Single-residue edits to a minibinder against a PEP-CTERM domain protein

Target, a PEP-CTERM protein-sorting domain-containing protein from Alteromonadaceae: MKFNKIVKSLALTAGLVAGFSANAQTPEYLDFSIDETDYNGTVKTGDKFNGGYVEELIFDGQGGFTTGAMAYLTALFQNNGSMPVFGTELADSYSLYAVLTASGTTSTNATDFTATQAQFSLYIDVNLDTGVDSLIDGTTTNNGDDILIGSASAVTNAYGQYANGTGNFNFDFTDFVLTTEGEEYFVDPIPFYSLLTVNGDFDTLANLPSVTGDLSAGFVAAPVSVPEPSTVAVLALGLVGLGMSARRKNK

Starting design, a 63-residue minibinder: DFVEVPLDKDFDFSRYNTRMKKYKTDDSTYYAFELKDRKTGDEYLMIYNFSGDDVSVKLYKKE

The site spanned several target strands and their neighboring loops. Binder residues Phe13, Tyr31, Phe33, Tyr48 and Phe50 covered a hydrophobic patch formed by target Phe77, Pro84 and Phe86. The binder's second strand ran from target Asp201, Asp203 and Asp214 at one end to target Asp92 at the other. Nothing was measured in the laboratory: all structures and outcomes were computed. Each variant was built on the running best, initially the starting design, and compared with it.

(1) Applied to the running best, Lys22Met was predicted to disfavor binding strongly. Lys22, on the binder's second strand, had formed a salt bridge with target Asp92 and a hydrogen bond to the backbone of target Thr88. Methionine has a similar reach but lacks the charged amino group, which probably explains why the variant could not be placed reliably on the target.

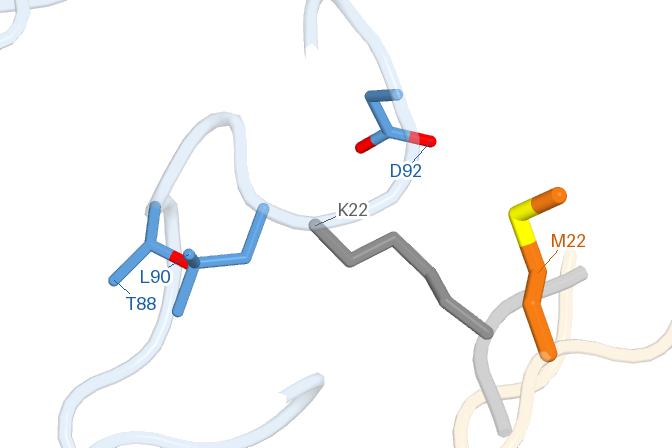
Lys22Met overlaid on the earlier pose near target Thr88, Leu90 and Asp92, with the old side chain gray, the new one orange and target residues blue. Throughout, dashed lines are the polar contacts of just the one model drawn; some don't hold up in repeat predictions, and the text doesn't count them.

(2) Asn17Tyr was scored as probably a better binder. On the second strand, asparagine had hydrogen-bonded to target Asp201. Tyrosine gave up that bond but lay against target Gly200, Asp201 and Asp214, while the binder repositioned and its Arg19 reached target Gly51. The ring's broader coverage apparently outweighed the lost bond, and this variant became the running best.

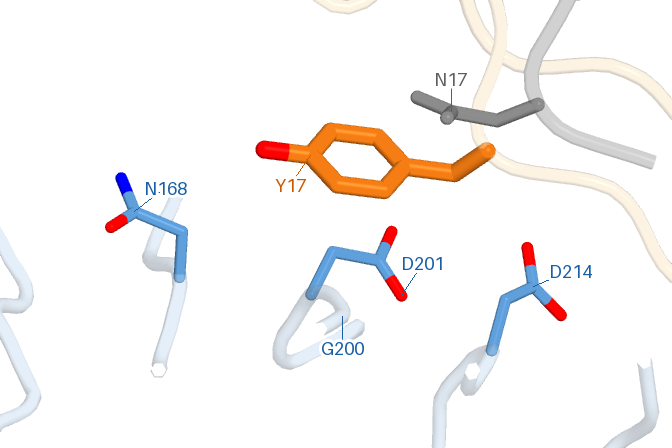
Asn17Tyr with target Asn168, Gly200, Asp201 and Asp214.

(3) The Phe33Ser variant lost a great deal of predicted affinity. From the binder's third strand, Phe33 had touched target Phe77, Pro84 and Phe86, spanning the hydrophobic patch. No dependable binding mode emerged with serine, which is presumably too small and polar to cover that surface.

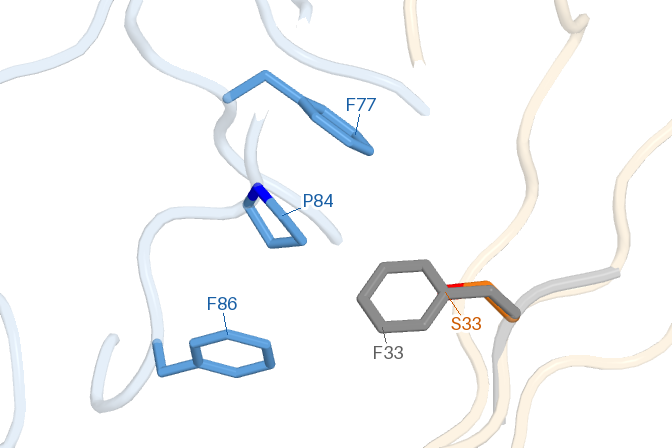
Phe33Ser overlaid on the earlier pose beside target Phe77, Pro84 and Phe86.

(4) Ser28Ala was expected to leave binding about as it was. Neither residue at this binder loop position made lasting contact with the target. Two contacts elsewhere lapsed, binder Tyr17 with target Asp214 and binder Arg19 with target Gly51, suggesting that neither was essential. The edit was not kept.

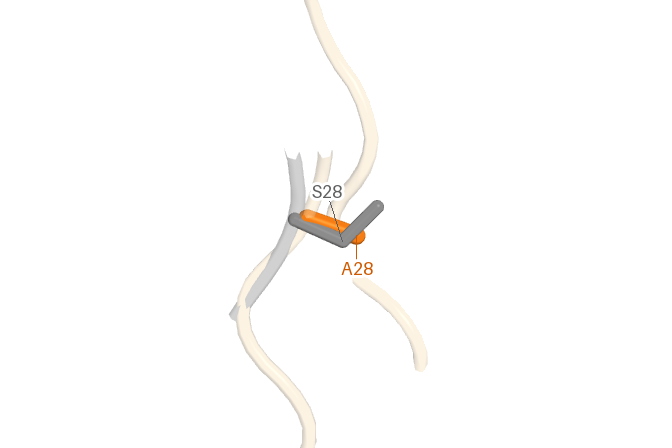
Ser28Ala, with the old binder overlaid on the new pose and no target residue near enough to draw.

(5) Applied to the running best, Tyr17Ser disfavored binding in the prediction. Serine hydrogen-bonded to target Asp201 and still touched target Asp214, but did not reach target Gly200. The binder moved, and its Lys36 lost a salt bridge with target Asp201. As with asparagine, a hydrogen bond from a small side chain seemed a poor substitute for the ring.

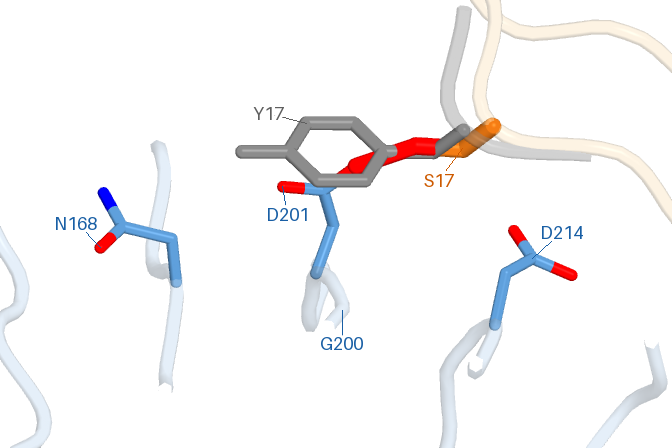
Tyr17Ser with target Asn168, Gly200, Asp201 and Asp214.

(6) Phe33Asn was scored as probably a much worse binder. The phenyl ring that had bridged target Phe77, Pro84 and Phe86 was removed, and the complex could not be modelled with confidence. Asparagine is larger than serine, but its amide would likely find few hydrogen-bond partners among these nonpolar side chains.

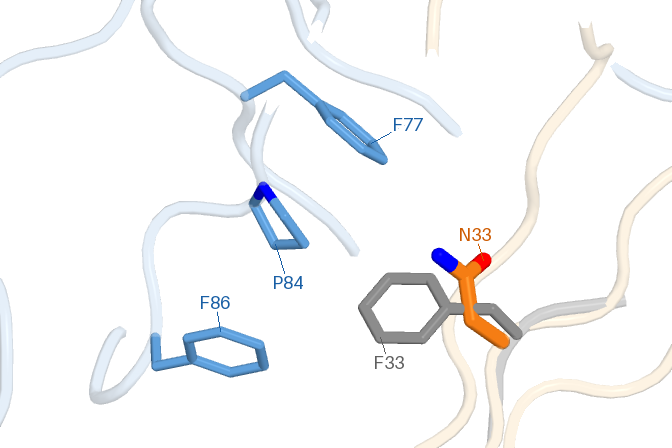
Phe33Asn overlaid on the earlier pose beside target Phe77, Pro84 and Phe86.

(7) The Phe33Trp variant showed a large loss of computed affinity. Although tryptophan is aromatic, it gave no reliable arrangement to replace the contacts with target Phe77, Pro84 and Phe86. The double ring may have been too bulky. Taken with the serine and asparagine variants, this suggested a need for both nonpolar character and a close fit.

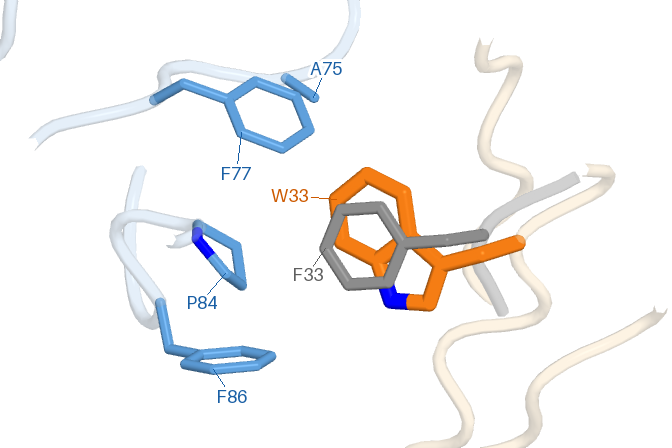
Phe33Trp with target Ala75, Phe77, Pro84 and Phe86.

(8) Phe13Tyr was expected to weaken binding. Both rings at this binder loop position rested against target Phe77, Ser82 and Pro84, and the main-chain hydrogen bond with target Ser82 survived a change in the binder's placement. The contacts therefore did not explain the result, though the added hydroxyl may have been costly to bury.

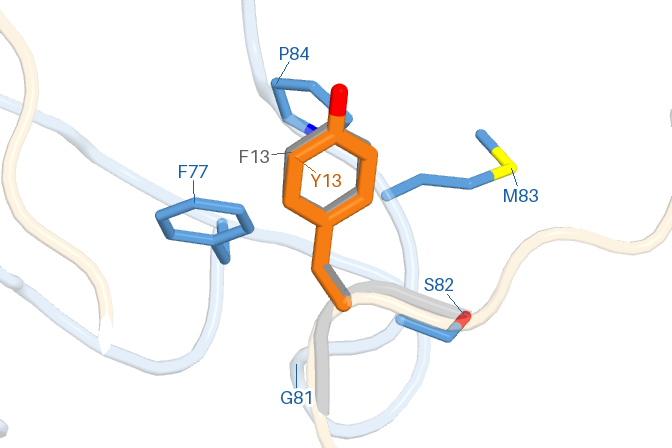
Phe13Tyr, with the old binder overlaid on the new pose, near target Phe77, Gly81, Ser82, Met83 and Pro84.

(9) Applied to the running best, Tyr31Ile was computed to disfavor binding heavily. Tyr31, on the third strand, had leaned on target Phe86 and hydrogen-bonded to the backbone of target Gly87. Isoleucine kept the Phe86 contact but lacked the bond. Hydrophobicity alone appeared insufficient, although the edit did not separate the value of the hydroxyl from that of the flat ring.

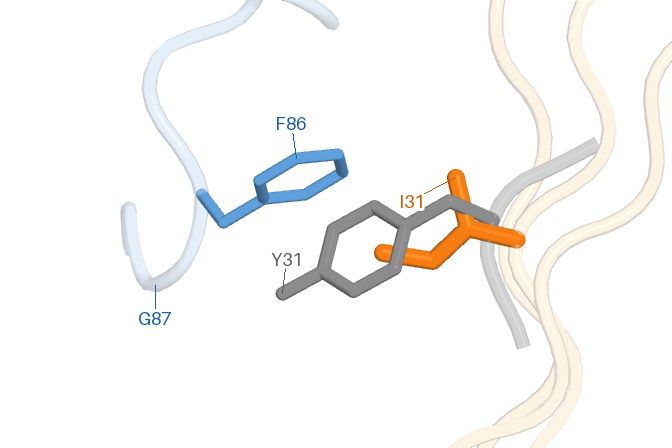
Tyr31Ile with target Phe86 and Gly87.

(10) Glu34Lys was scored as probably a better binder. Glutamate at this third-strand position had made no persistent target contact, and lysine only grazed target Asp203 as the binder settled into a new position. So faint a contact explained little. A plausible cause was longer-range electrostatics, since a negative charge became positive near target Asp201, Asp203 and Asp214. The edit joined Asn17Tyr in the running best.

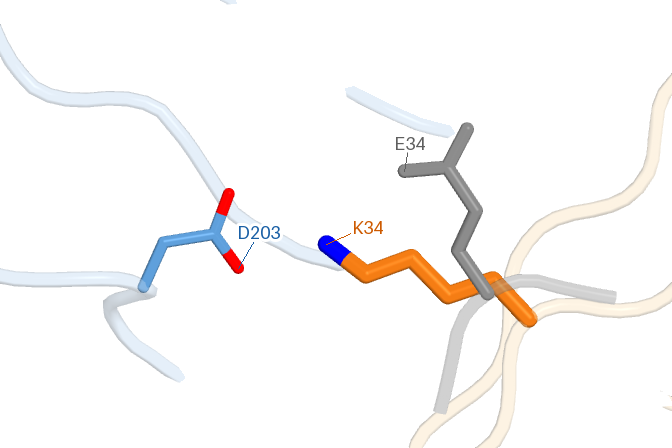
Glu34Lys with target Asp203.

(11) The Tyr17Asn variant, which restored the original residue while keeping Lys34, lost predicted affinity. The binder shifted, and asparagine touched only target Asp201, whereas tyrosine had also covered target Gly200 and Asp214. The advantage of the larger side chain thus held with either charge at binder position 34.

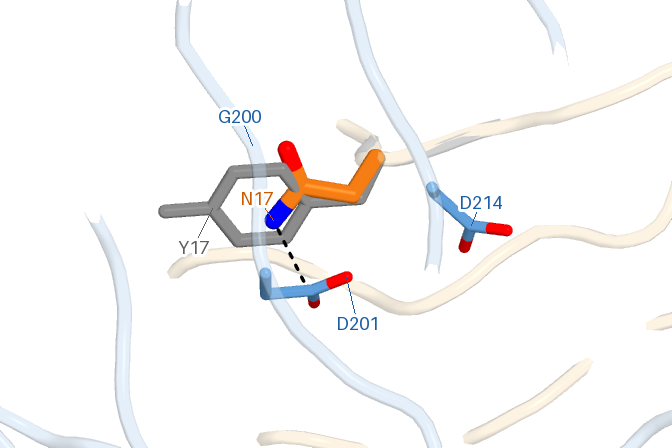
Tyr17Asn, with the old binder overlaid on the new pose, near target Gly200, Asp201 and Asp214.

(12) Lys22Pro was expected to weaken binding sharply. Proline merely brushed target Leu90 and Asp92, without the salt bridge to Asp92 or the hydrogen bond to target Thr88. The binder was displaced, and contacts of its Arg19 with target Asp214 and its Met20 with target Thr74 disappeared. Proline may have distorted the strand, but the methionine variant suggested that losing the amino group was damaging enough.

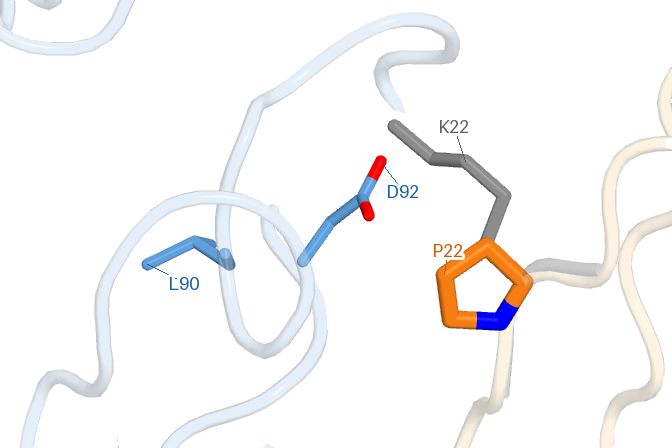
Lys22Pro, with the old binder overlaid on the new pose, near target Leu90 and Asp92.

(13) Applied to the running best, Val55Leu was essentially binding-neutral in the prediction. Neither side chain on the binder's fifth strand engaged the target consistently, so this conservative exchange probably had little bearing on the interface. Valine was retained.

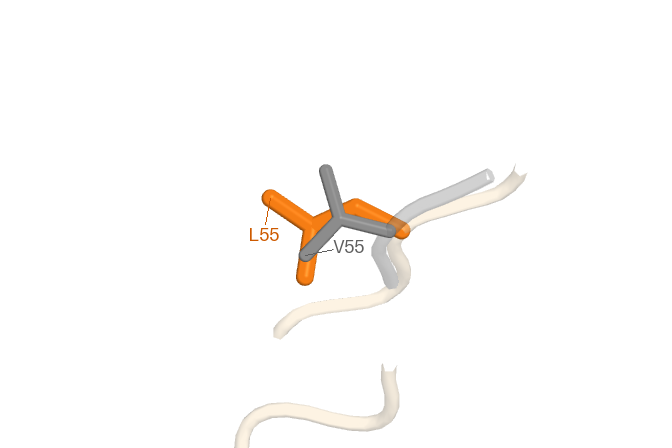
Val55Leu, with no target residue near enough to draw.

(14) Thr18Ser was scored as probably a neutral change for binding. On the second strand, threonine had made a backbone hydrogen bond to target Asn50 and touched both that residue and target Phe77. With the binder repositioned, serine kept the backbone bond, lost the packing and added another hydrogen bond to Asn50. These changes may have cancelled out, and threonine stayed.

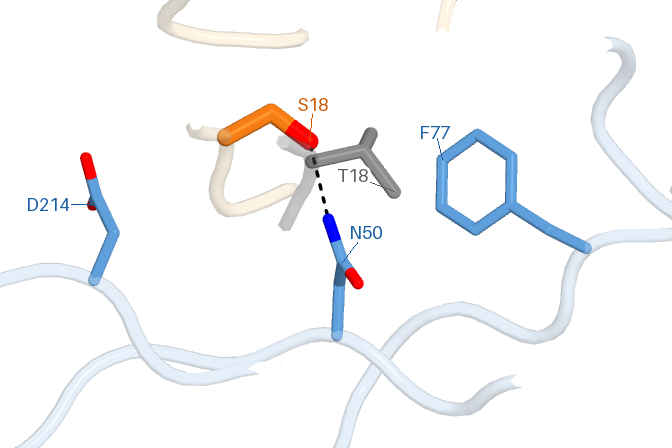
Thr18Ser with target Asn50, Phe77 and Asp214.

(15) The Ser14Tyr variant lost much of its modelled affinity. In the binder loop, Ser14 had sat against target Gly81 and shared a main-chain hydrogen bond with it. Tyrosine lost both interactions and met target Thr26 instead, while the binder moved and its Val57 touched target Phe3. The bulky ring probably prevented the close approach that the two backbones required.

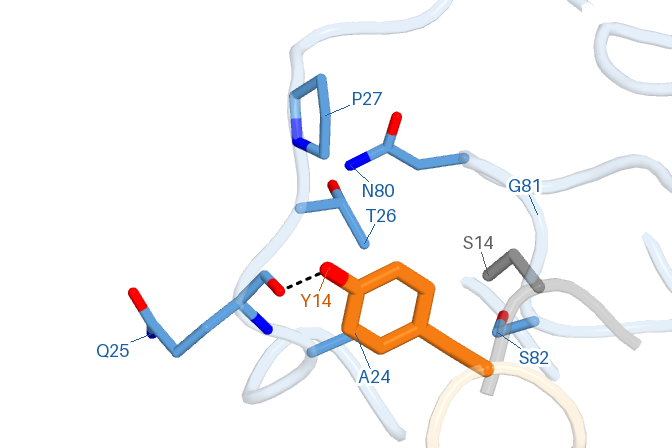
Ser14Tyr with target Ala24, Gln25, Thr26, Pro27, Asn80, Gly81 and Ser82.

(16) Phe50Ala was expected to weaken binding substantially. Phe50, on the binder's fourth strand, had pressed against target Phe86, whereas alanine made no lasting target contact. The binder's placement changed, and its Met20 lost contact with target Thr74. The ring likely helped enclose Phe86 and may also have braced the binder's neighboring aromatic residues.

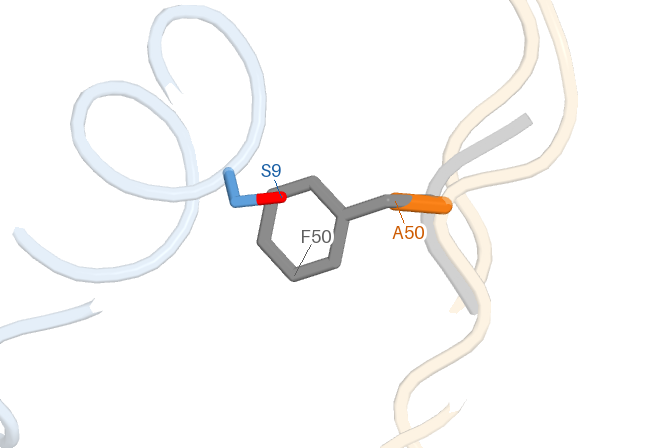
Phe50Ala, with the old binder overlaid on the new pose, near target Ser9.

(17) Applied to the running best, Phe13Arg was predicted to disfavor binding severely. The loop phenylalanine had nestled against target Phe77, Ser82 and Pro84, and no credible binding mode was found with arginine. A charge presumably suited this largely nonpolar spot even less than the tyrosine hydroxyl had.

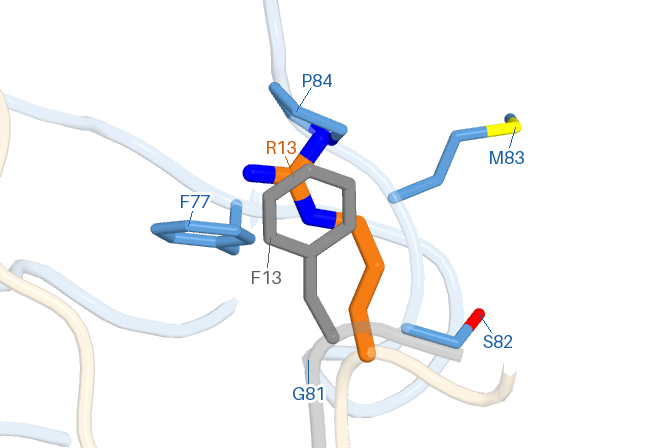
Phe13Arg overlaid on the earlier pose beside target Phe77, Gly81, Ser82, Met83 and Pro84.

The best design overall carried Asn17Tyr+Glu34Lys. It was predicted to bind far better than the starting design, through a confidently modelled interface.

Final design: DFVEVPLDKDFDFSRYYTRMKKYKTDDSTYYAFKLKDRKTGDEYLMIYNFSGDDVSVKLYKKE

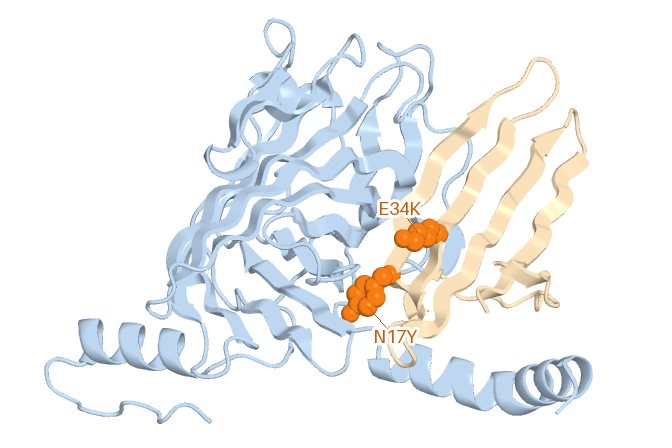
The whole final complex, with the target pale blue, the binder pale orange and the side chains that differ from the start as orange spheres.

Against this target, the predictions favored closely fitted aromatic side chains over target Phe77, Pro84 and Phe86. These were phenylalanine at binder positions 13, 33 and 50, and tyrosine at 31, where it also bonded to the backbone of target Gly87. Binder Ser14, a small residue, allowed backbone pairing with target Gly81. Either threonine or serine served at binder position 18, beside target Asn50.

On the acidic parts of the site, the predictions favored lysine at binder position 22 for target Asp92, lysine over glutamate at 34 near target Asp203, and tyrosine at 17 across target Gly200, Asp201 and Asp214. Binder Arg19, Lys24 and Lys36 also formed salt bridges with target aspartates, and binder Met20 and Tyr48 added packing, but none of these was edited. Conservative edits at binder positions 28 and 55 offered no predicted gain. The changes to avoid, by these predictions, were polar, charged or larger replacements for binder Phe13 and Phe33, removal of the rings at 17, 31 or 50, bulk at 14, and loss of the positive charge at 22.